Changing a minibinder against an ATP-binding cassette protein

The target is an ATP-binding cassette domain-containing protein from Eubacteriales, possibly a single domain of it: MIEVNNLSKSYANIPVLKNISLNLKGNRIHFIMGKNGSGKTTFIKCLLGLEHYEGTITYSGKVLEDVRKSIFAIFDDIPLYNDLNGFQNIRLMLSDKKFFDKNYILELGLLTDQKLKEYVKNYSLGERKKLALIAAILNKPRYLIIDEISNGLDIETLESLQEKLNDLSHHSLILATGHHFEFYENIVNELLVLNVGTITHISNYKKGGDKLYEIYKQYITSSK

The starting binder has 64 residues: MRDPQDLLERIVDDDDDNYYDTYILMQGLEFPDDDLSPELVKKMKKKIKRVAKEIREDDDDDDD

This is the structural model for those sequences.
Amino acid sequence: MIEVNNLSKSYANIPVLKNISLNLKGNRIHFIMGKNGSGKTTFIKCLLGLEHYEGTITYSGKVLEDVRKSIFAIFDDIPLYNDLNGFQNIRLMLSDKKFFDKNYILELGLLTDQKLKEYVKNYSLGERKKLALIAAILNKPRYLIIDEISNGLDIETLESLQEKLNDLSHHSLILATGHHFEFYENIVNELLVLNVGTITHISNYKKGGDKLYEIYKQYITSSK
Amino acid sequence: MRDPQDLLERIVDDDDDNYYDTYILMQGLEFPDDDLSPELVKKMKKKIKRVAKEIREDDDDDDD
Repeated sequence: MIEVNNLSKSYANIPVLKNISLNLKGNRIHFIMGKNGSGKTTFIKCLLGLEHYEGTITYSGKVLEDVRKSIFAIFDDIPLYNDLNGFQNIRLMLSDKKFFDKNYILELGLLTDQKLKEYVKNYSLGERKKLALIAAILNKPRYLIIDEISNGLDIETLESLQEKLNDLSHHSLILATGHHFEFYENIVNELLVLNVGTITHISNYKKGGDKLYEIYKQYITSSK
Repeated sequence: MRDPQDLLERIVDDDDDNYYDTYILMQGLEFPDDDLSPELVKKMKKKIKRVAKEIREDDDDDDD
């Protein structure tokens, strides 16, 4: 469980997050929707200790320092070391060196042996995201935080991503952001809306029910 | 309240054999806080480069 209490953040006296309180339950996929620039990435940075904030954040009653190796994060701009190959970058991303398993990496079928032996500076956006997903699967994190992973992926990769995220959600708290509503409709258990610095939990949302775009229009209006 | 400068200083000064802390440092550089000291940023970059060199050299020895 992630517990957020009275989380506030301003930049130069402009509020971005305004007194947010919420509880995120484990073993499910939470999706945050909101406009670009609404504070989704700022919220994720606060969760990861990469931003100053007011209020408190706990992970199953513990502070970030005590659990940071149980957290894995995937950002839209994935920070990889360009002069290392895919296998070598996976090593950088593992919380335990024993999780490195070349045969298992290849069995995942996300990247080929040949591609994994190439320097990541030559990777496409989709290949960089596949690499980060491999690392997430190997780490088996209790908490998986994902910012905008579905952008720039082909249909086969999106289908594989859905399957892998659903499998991970049985043992992980997953928090995801993005704009591909049709992709997330098939896997999301809990829906959150970030609008004007506040987060609303959509308590009657059920997977396979209402279209996420219709909920987005209801809570995030540009014409009224 | 969490302070990114304090968190990253603890990680960069830690001599643990855990490469994952290096990935956290790389995230800190990708999303820089304007409060990070130039001295900390320099330390972070040095550690990342050192760890990358170690990983590359370990692979050169694994061809048997």

The target site combines hydrophobic and aromatic residues, including F72, F75, P79, Y81, L92 and M93, with charged ones such as E51, R68, D77 and R91. All three binder helices reach it, as do some loops. Every structure and outcome here comes from a computational model, and real binding may differ. Each step changes the reference, the best design so far, which is initially the starting binder.

1. What follows from I to L at position 11, in helix 1, and D to P at position 59, in helix 3? Prediction: The design ranks about level with the reference, which stays. Leucine keeps the contact with target R68. Proline loses the hydrogen bond to target Q88 and the salt bridge to R91, but binder D61 now pairs with R91, perhaps compensating.

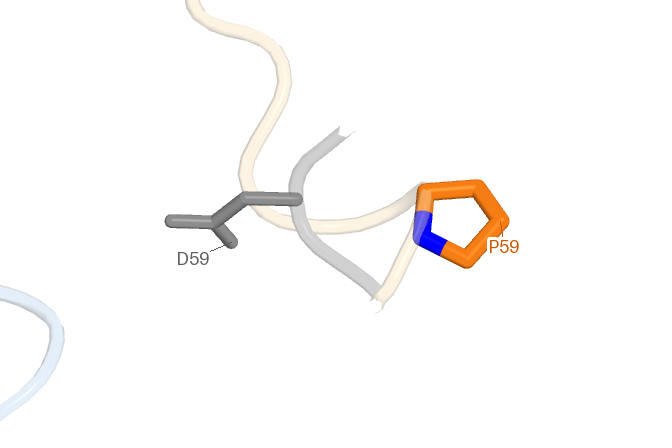
D to P at position 59, with the old binder overlaid on the new pose and no target residue near enough to draw; close-ups show old side chains gray, new ones orange and target residues blue. Each close-up shows one of several predicted models, with close polar atoms joined by dashes; the description keeps to bonds found in a majority of the models.

2. What about K to R at position 49 and I to R at position 55, both in helix 3? Prediction: It ranks far worse. Binder I55 originally rests against target Q88 and L92, where a charge may be unwelcome. The variant cannot be placed reliably, so that explanation is tentative.

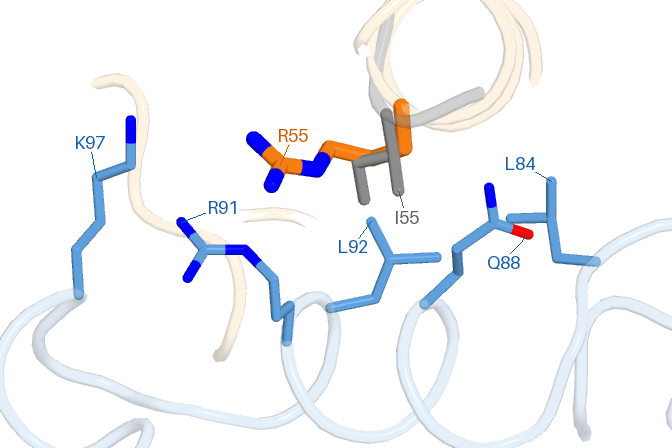
I to R at position 55, with target L84, Q88, R91 and L92.

3. How does Q to N at position 27, in helix 2, fare with K to R at position 49? Prediction: The ranking hardly moves, and the reference stays. Binder N27 keeps target F75 and adds P79, while position 49 still only grazes target Y81. Since R49 is tolerated here, R55 is the likelier problem in step 2.

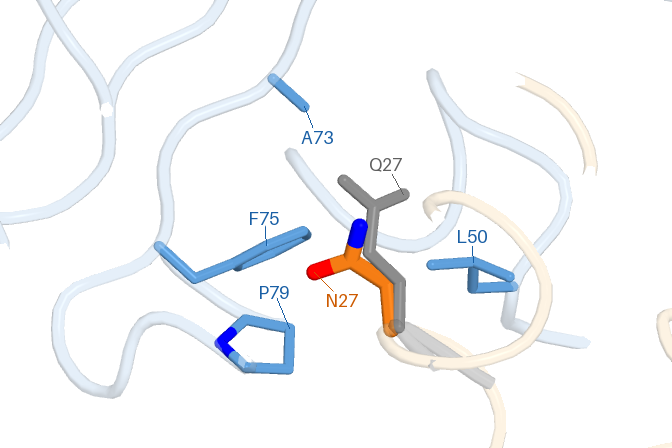
Q to N at position 27, with target L50, A73, F75 and P79.

4. What comes of D to Q at position 17, in a loop, and R to S at position 56, in helix 3? Prediction: The result is far inferior by the score. Position 17 has no lasting target contact either way. The short serine loses arginine's hydrogen bond to the target D83 backbone and most of its packing against L84, a plausible cost.

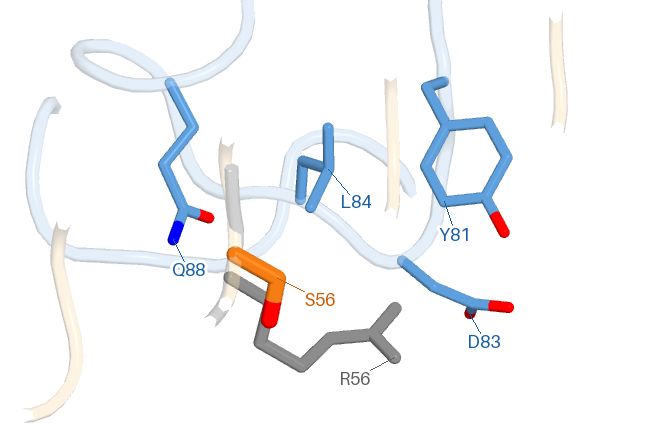
R to S at position 56, with target Y81, D83, L84 and Q88.

5. And Y to M at position 23, in helix 2, with A to F at position 52, in helix 3? Prediction: This pair ranks far worse. Methionine trades target F72, P79 and M93 for A73 and F75. The bulky phenylalanine keeps target Y81 but exchanges L84 for L92. Either could disturb the hydrophobic fit.

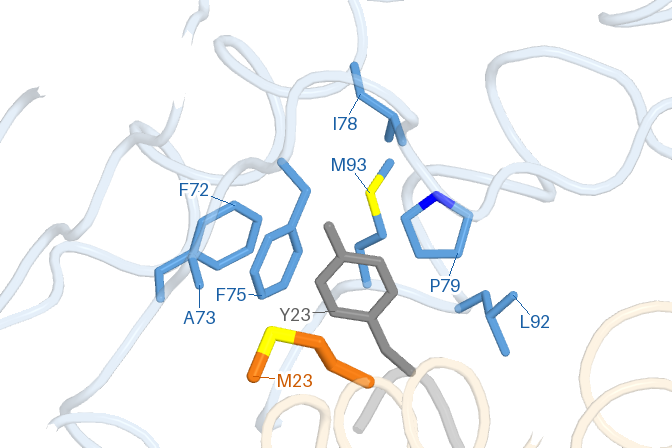
Y to M at position 23, with target F72, A73, F75, P79 and M93.

6. Where do F to I at position 31, in a loop, and I to M at position 48, in helix 3, lead? Prediction: The design ranks worse. Position 31 leaves target K45 and F75 for L50, while methionine keeps target Y81 and adds a backbone hydrogen bond. Losing the aromatic packing may outweigh that gain.

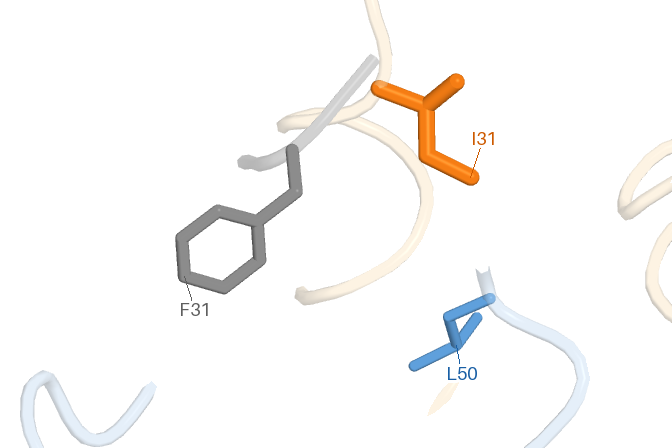
F to I at position 31, with target L50 and the old binder overlaid on the new pose.

7. What happens with A to M at position 52 and D to N at position 59? Prediction: By the score, it is far inferior. Methionine retains target Y81 and L84. Asparagine gives up the salt bridge to target R91, though binder D62 forms one. The contacts leave so large a drop unexplained, but alongside step 5 it suggests little room at position 52.

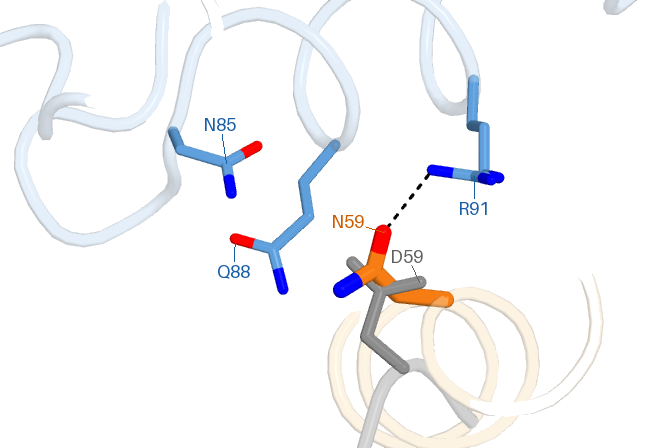
D to N at position 59, with target N85, Q88 and R91.

8. How about R to K at position 10, in helix 1, and M to Q at position 26, in helix 2? Prediction: The variant ranks far worse. Position 10 merely brushes target E65 in both designs. Methionine lies against target P79, L80, Y81 and L92, whereas polar glutamine loses both leucines, suggesting that this patch prefers a hydrophobic partner.

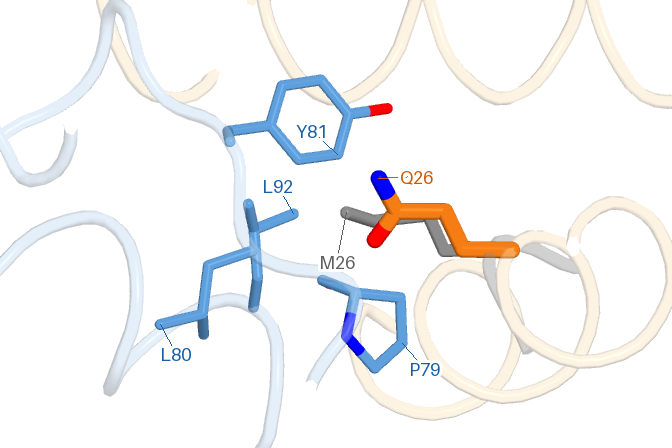
M to Q at position 26, with target P79, L80, Y81 and L92.

9. Within helix 2, what do T to I at position 22 and Y to L at position 23 do? Prediction: They make the design far inferior by the score. Position 22 now scarcely reaches target L92, and leucine keeps target F72 but loses P79 and M93. As in step 5, tyrosine's broad ring seems better at spanning this surface.

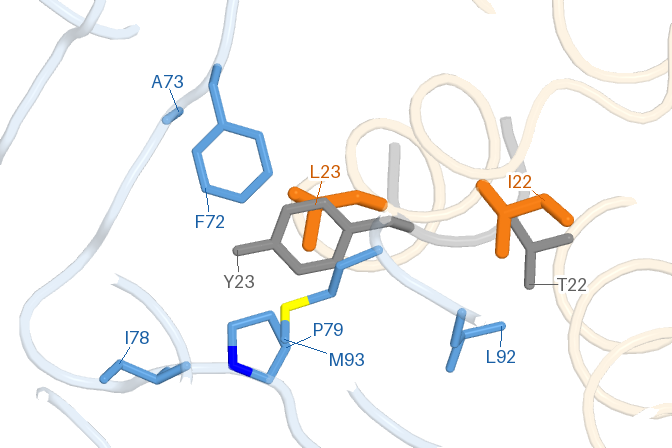
Y to L at position 23 and T to I at position 22, with target F72, P79, L92 and M93.

10. What of L to Q at position 7, in helix 1, with T to Y at position 22? Prediction: It ranks far worse. Glutamine replaces packing against target G49 with hydrogen bonds to that residue's backbone and to R68. Tyrosine reaches target Y81 as well as L92. However, binder D21 loses its salt bridge to target R68, which may matter more.

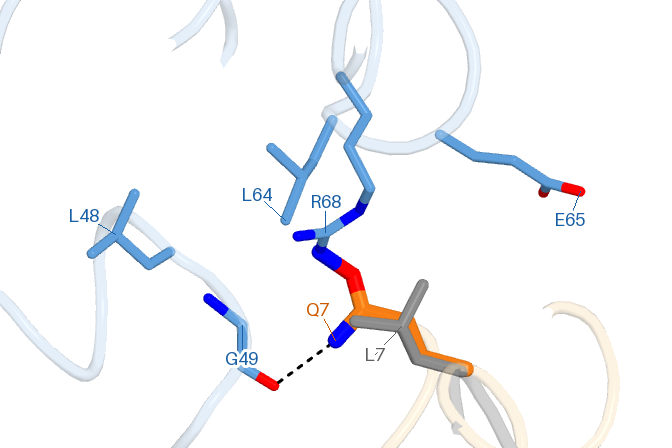
L to Q at position 7, with target G49, E65 and R68.

11. What is the effect of M to H at position 1, at the chain's start, and E to V at position 30, in helix 2? Prediction: It is roughly a tie, leaving the reference in place. Histidine loses the contacts with target Y53 and E54. Valine removes a negative charge near target D77 and sits against D77 and P79. The effects may cancel, or both may be small.

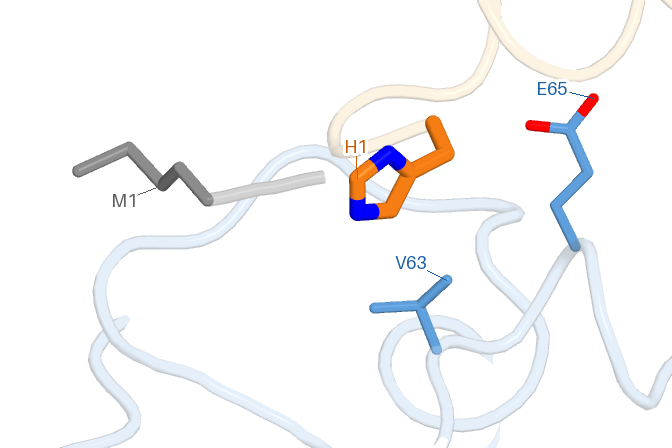
M to H at position 1, with target V63 and E65 and the old binder overlaid on the new pose.

12. How do L to R at position 7 and F to Y at position 31 fare? Prediction: The design is superior by the score and becomes the reference, carrying both changes forward. Arginine keeps target G49, reaches L64 and forms a salt bridge with E65. Tyrosine preserves the ring's packing against target K45 and F75 while hydrogen bonding to the D77 backbone. Either addition could contribute.

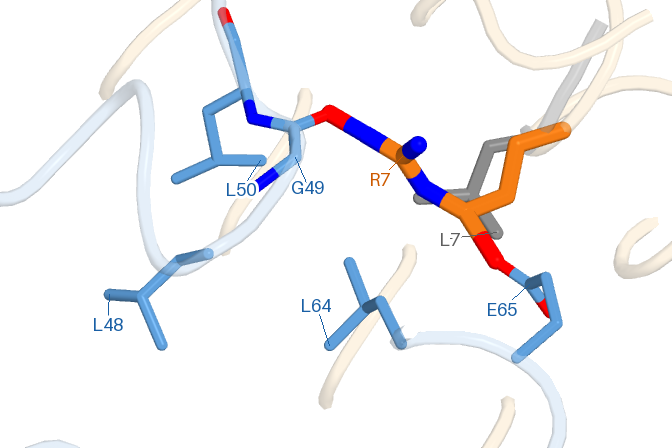
L to R at position 7, with target G49, L64 and E65.

13. What follows from Y to R at position 19, in helix 2, and K to I at position 49? Prediction: This ranks worse than the new reference. Arginine keeps target L92 but puts a positive charge near target K97, where tyrosine had packed. Repulsion is a plausible cause, since position 49 remains marginal to the interface.

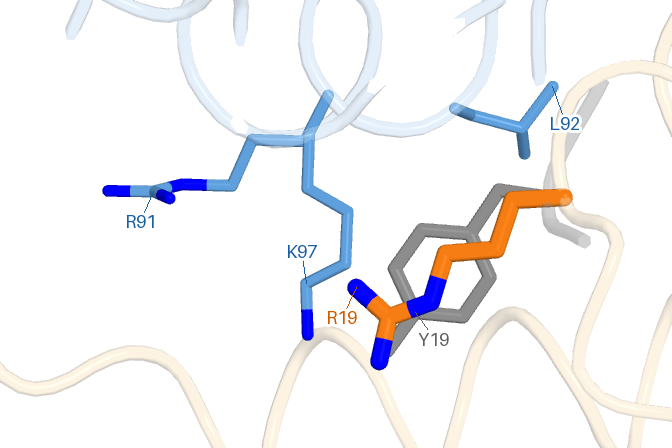
Y to R at position 19, with target R91, L92 and K97.

14. And Y to Q at position 20 with M to D at position 26, both in helix 2? Prediction: The pair is far inferior by the score. In the reference, binder Y20 touches target K69, F72, M93, L94 and S95 and hydrogen bonds to the I71 backbone. Replacing it and binder M26 probably removes important hydrophobic packing, but no dependable placement emerges to confirm this.

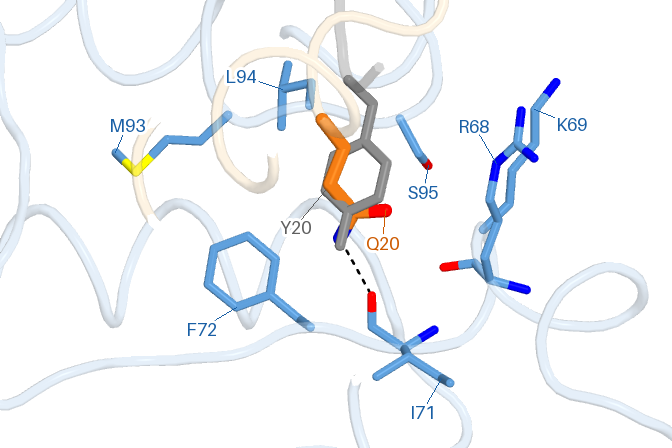
Y to Q at position 20, with target K69, I71, F72 and M93.

15. What about Y to D at position 20 and Q to A at position 27? Prediction: The design ranks worse. Of tyrosine's target partners, aspartate retains only S95, while alanine still touches target F75. A short, charged side chain seems a poor substitute for the ring.

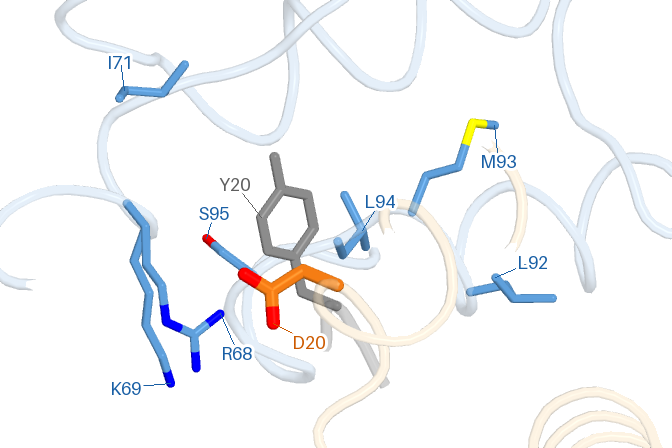
Y to D at position 20, with target I71, M93, L94 and S95.

16. Where does Y to W at position 20 lead alongside D to N at position 59? Prediction: By the score, the result is far inferior. Tryptophan keeps tyrosine's packing partners, but its hydrogen bond goes to the backbone of target R68 instead of I71. Asparagine loses the hydrogen bond to target Q88 and the salt bridge to R91. Either change could be responsible.

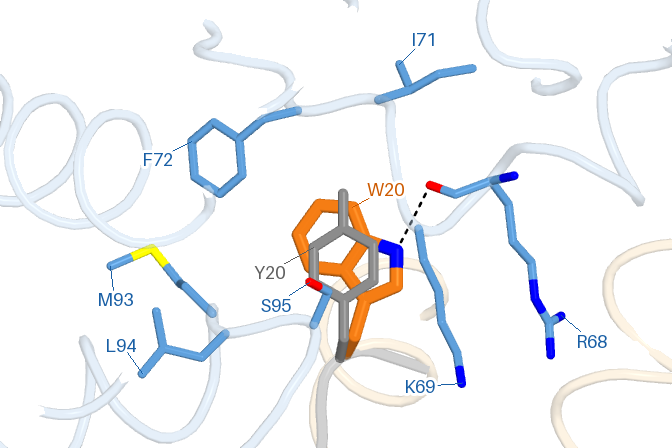
Y to W at position 20, with target R68, I71, F72 and M93.

17. What if Y to W at position 20 comes with D to K at position 33, in a loop? Prediction: Again it ranks far worse. Lysine turns a like-charge encounter with target E51 into a salt bridge but loses the hydrogen bond to H52, and binder Y31 loses its bond to target D77. Tryptophan repeats its shifted hydrogen bond, making it the shared suspect, though it is never tested alone.

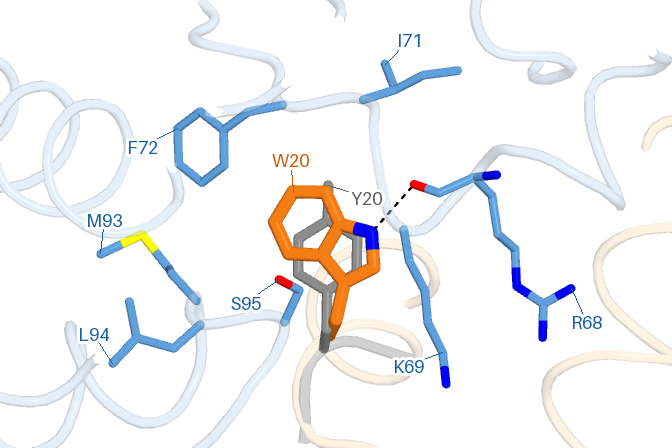
Y to W at position 20, with target R68, K69, I71 and F72.

18. What comes of E to K at position 30 and D to N at position 35, in a loop? Prediction: The design ranks better, and both changes enter the reference. Lysine replaces a like charge beside target D77 with a salt bridge and still touches P79. Position 35 has no lasting target contact before or after, so the charge reversal is the likelier contributor.

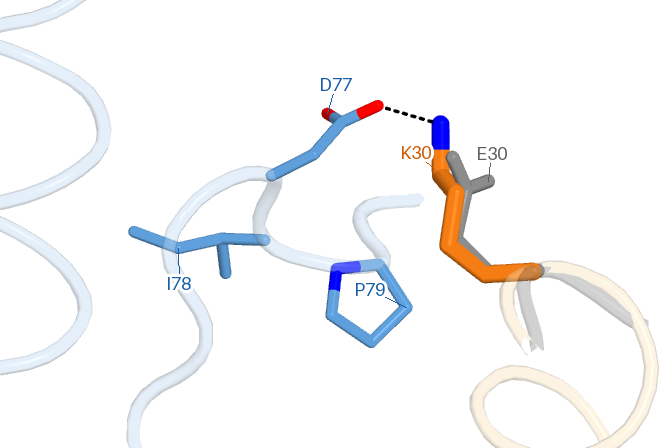
E to K at position 30, with target D77, I78 and P79.

The best design overall carries L to R at position 7, E to K at position 30, F to Y at position 31 and D to N at position 35. It ranks far better than the start, and its interface is predicted with confidence.

Its sequence is: MRDPQDRLERIVDDDDDNYYDTYILMQGLKYPDDNLSPELVKKMKKKIKRVAKEIREDDDDDDD

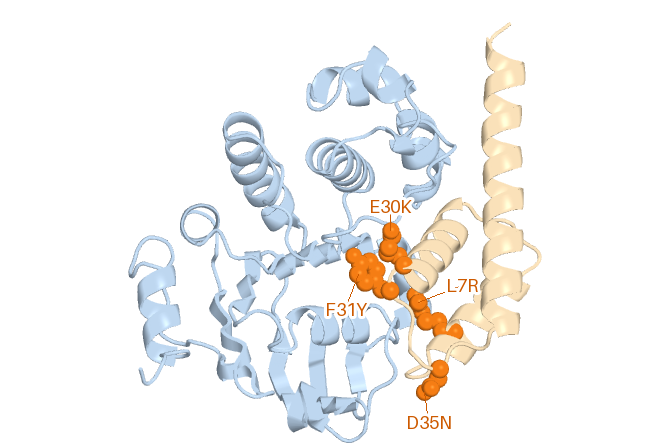
The final complex, with the target pale blue, the binder pale orange and side chains that differ from the start as orange spheres.

What, then, does this target want? Because changes come in pairs, each preference is an inference. The predictions favor an aromatic and hydrophobic face on binder helix 2: Y19 against target L92 and K97, Y20 and Y23 against target F72 and M93, and M26 against target P79 through Y81 and L92. On binder helix 3, they favor a small A52, a hydrophobic I55 and a long R56.

Around that core, they favor positive side chains at binder positions 7 and 30, facing target E65 and D77, and a ring able to hydrogen bond at position 31. They argue against polar or charged replacements in the core, extra bulk at binder positions 20, 22 and 52, and a positive charge beside target K97.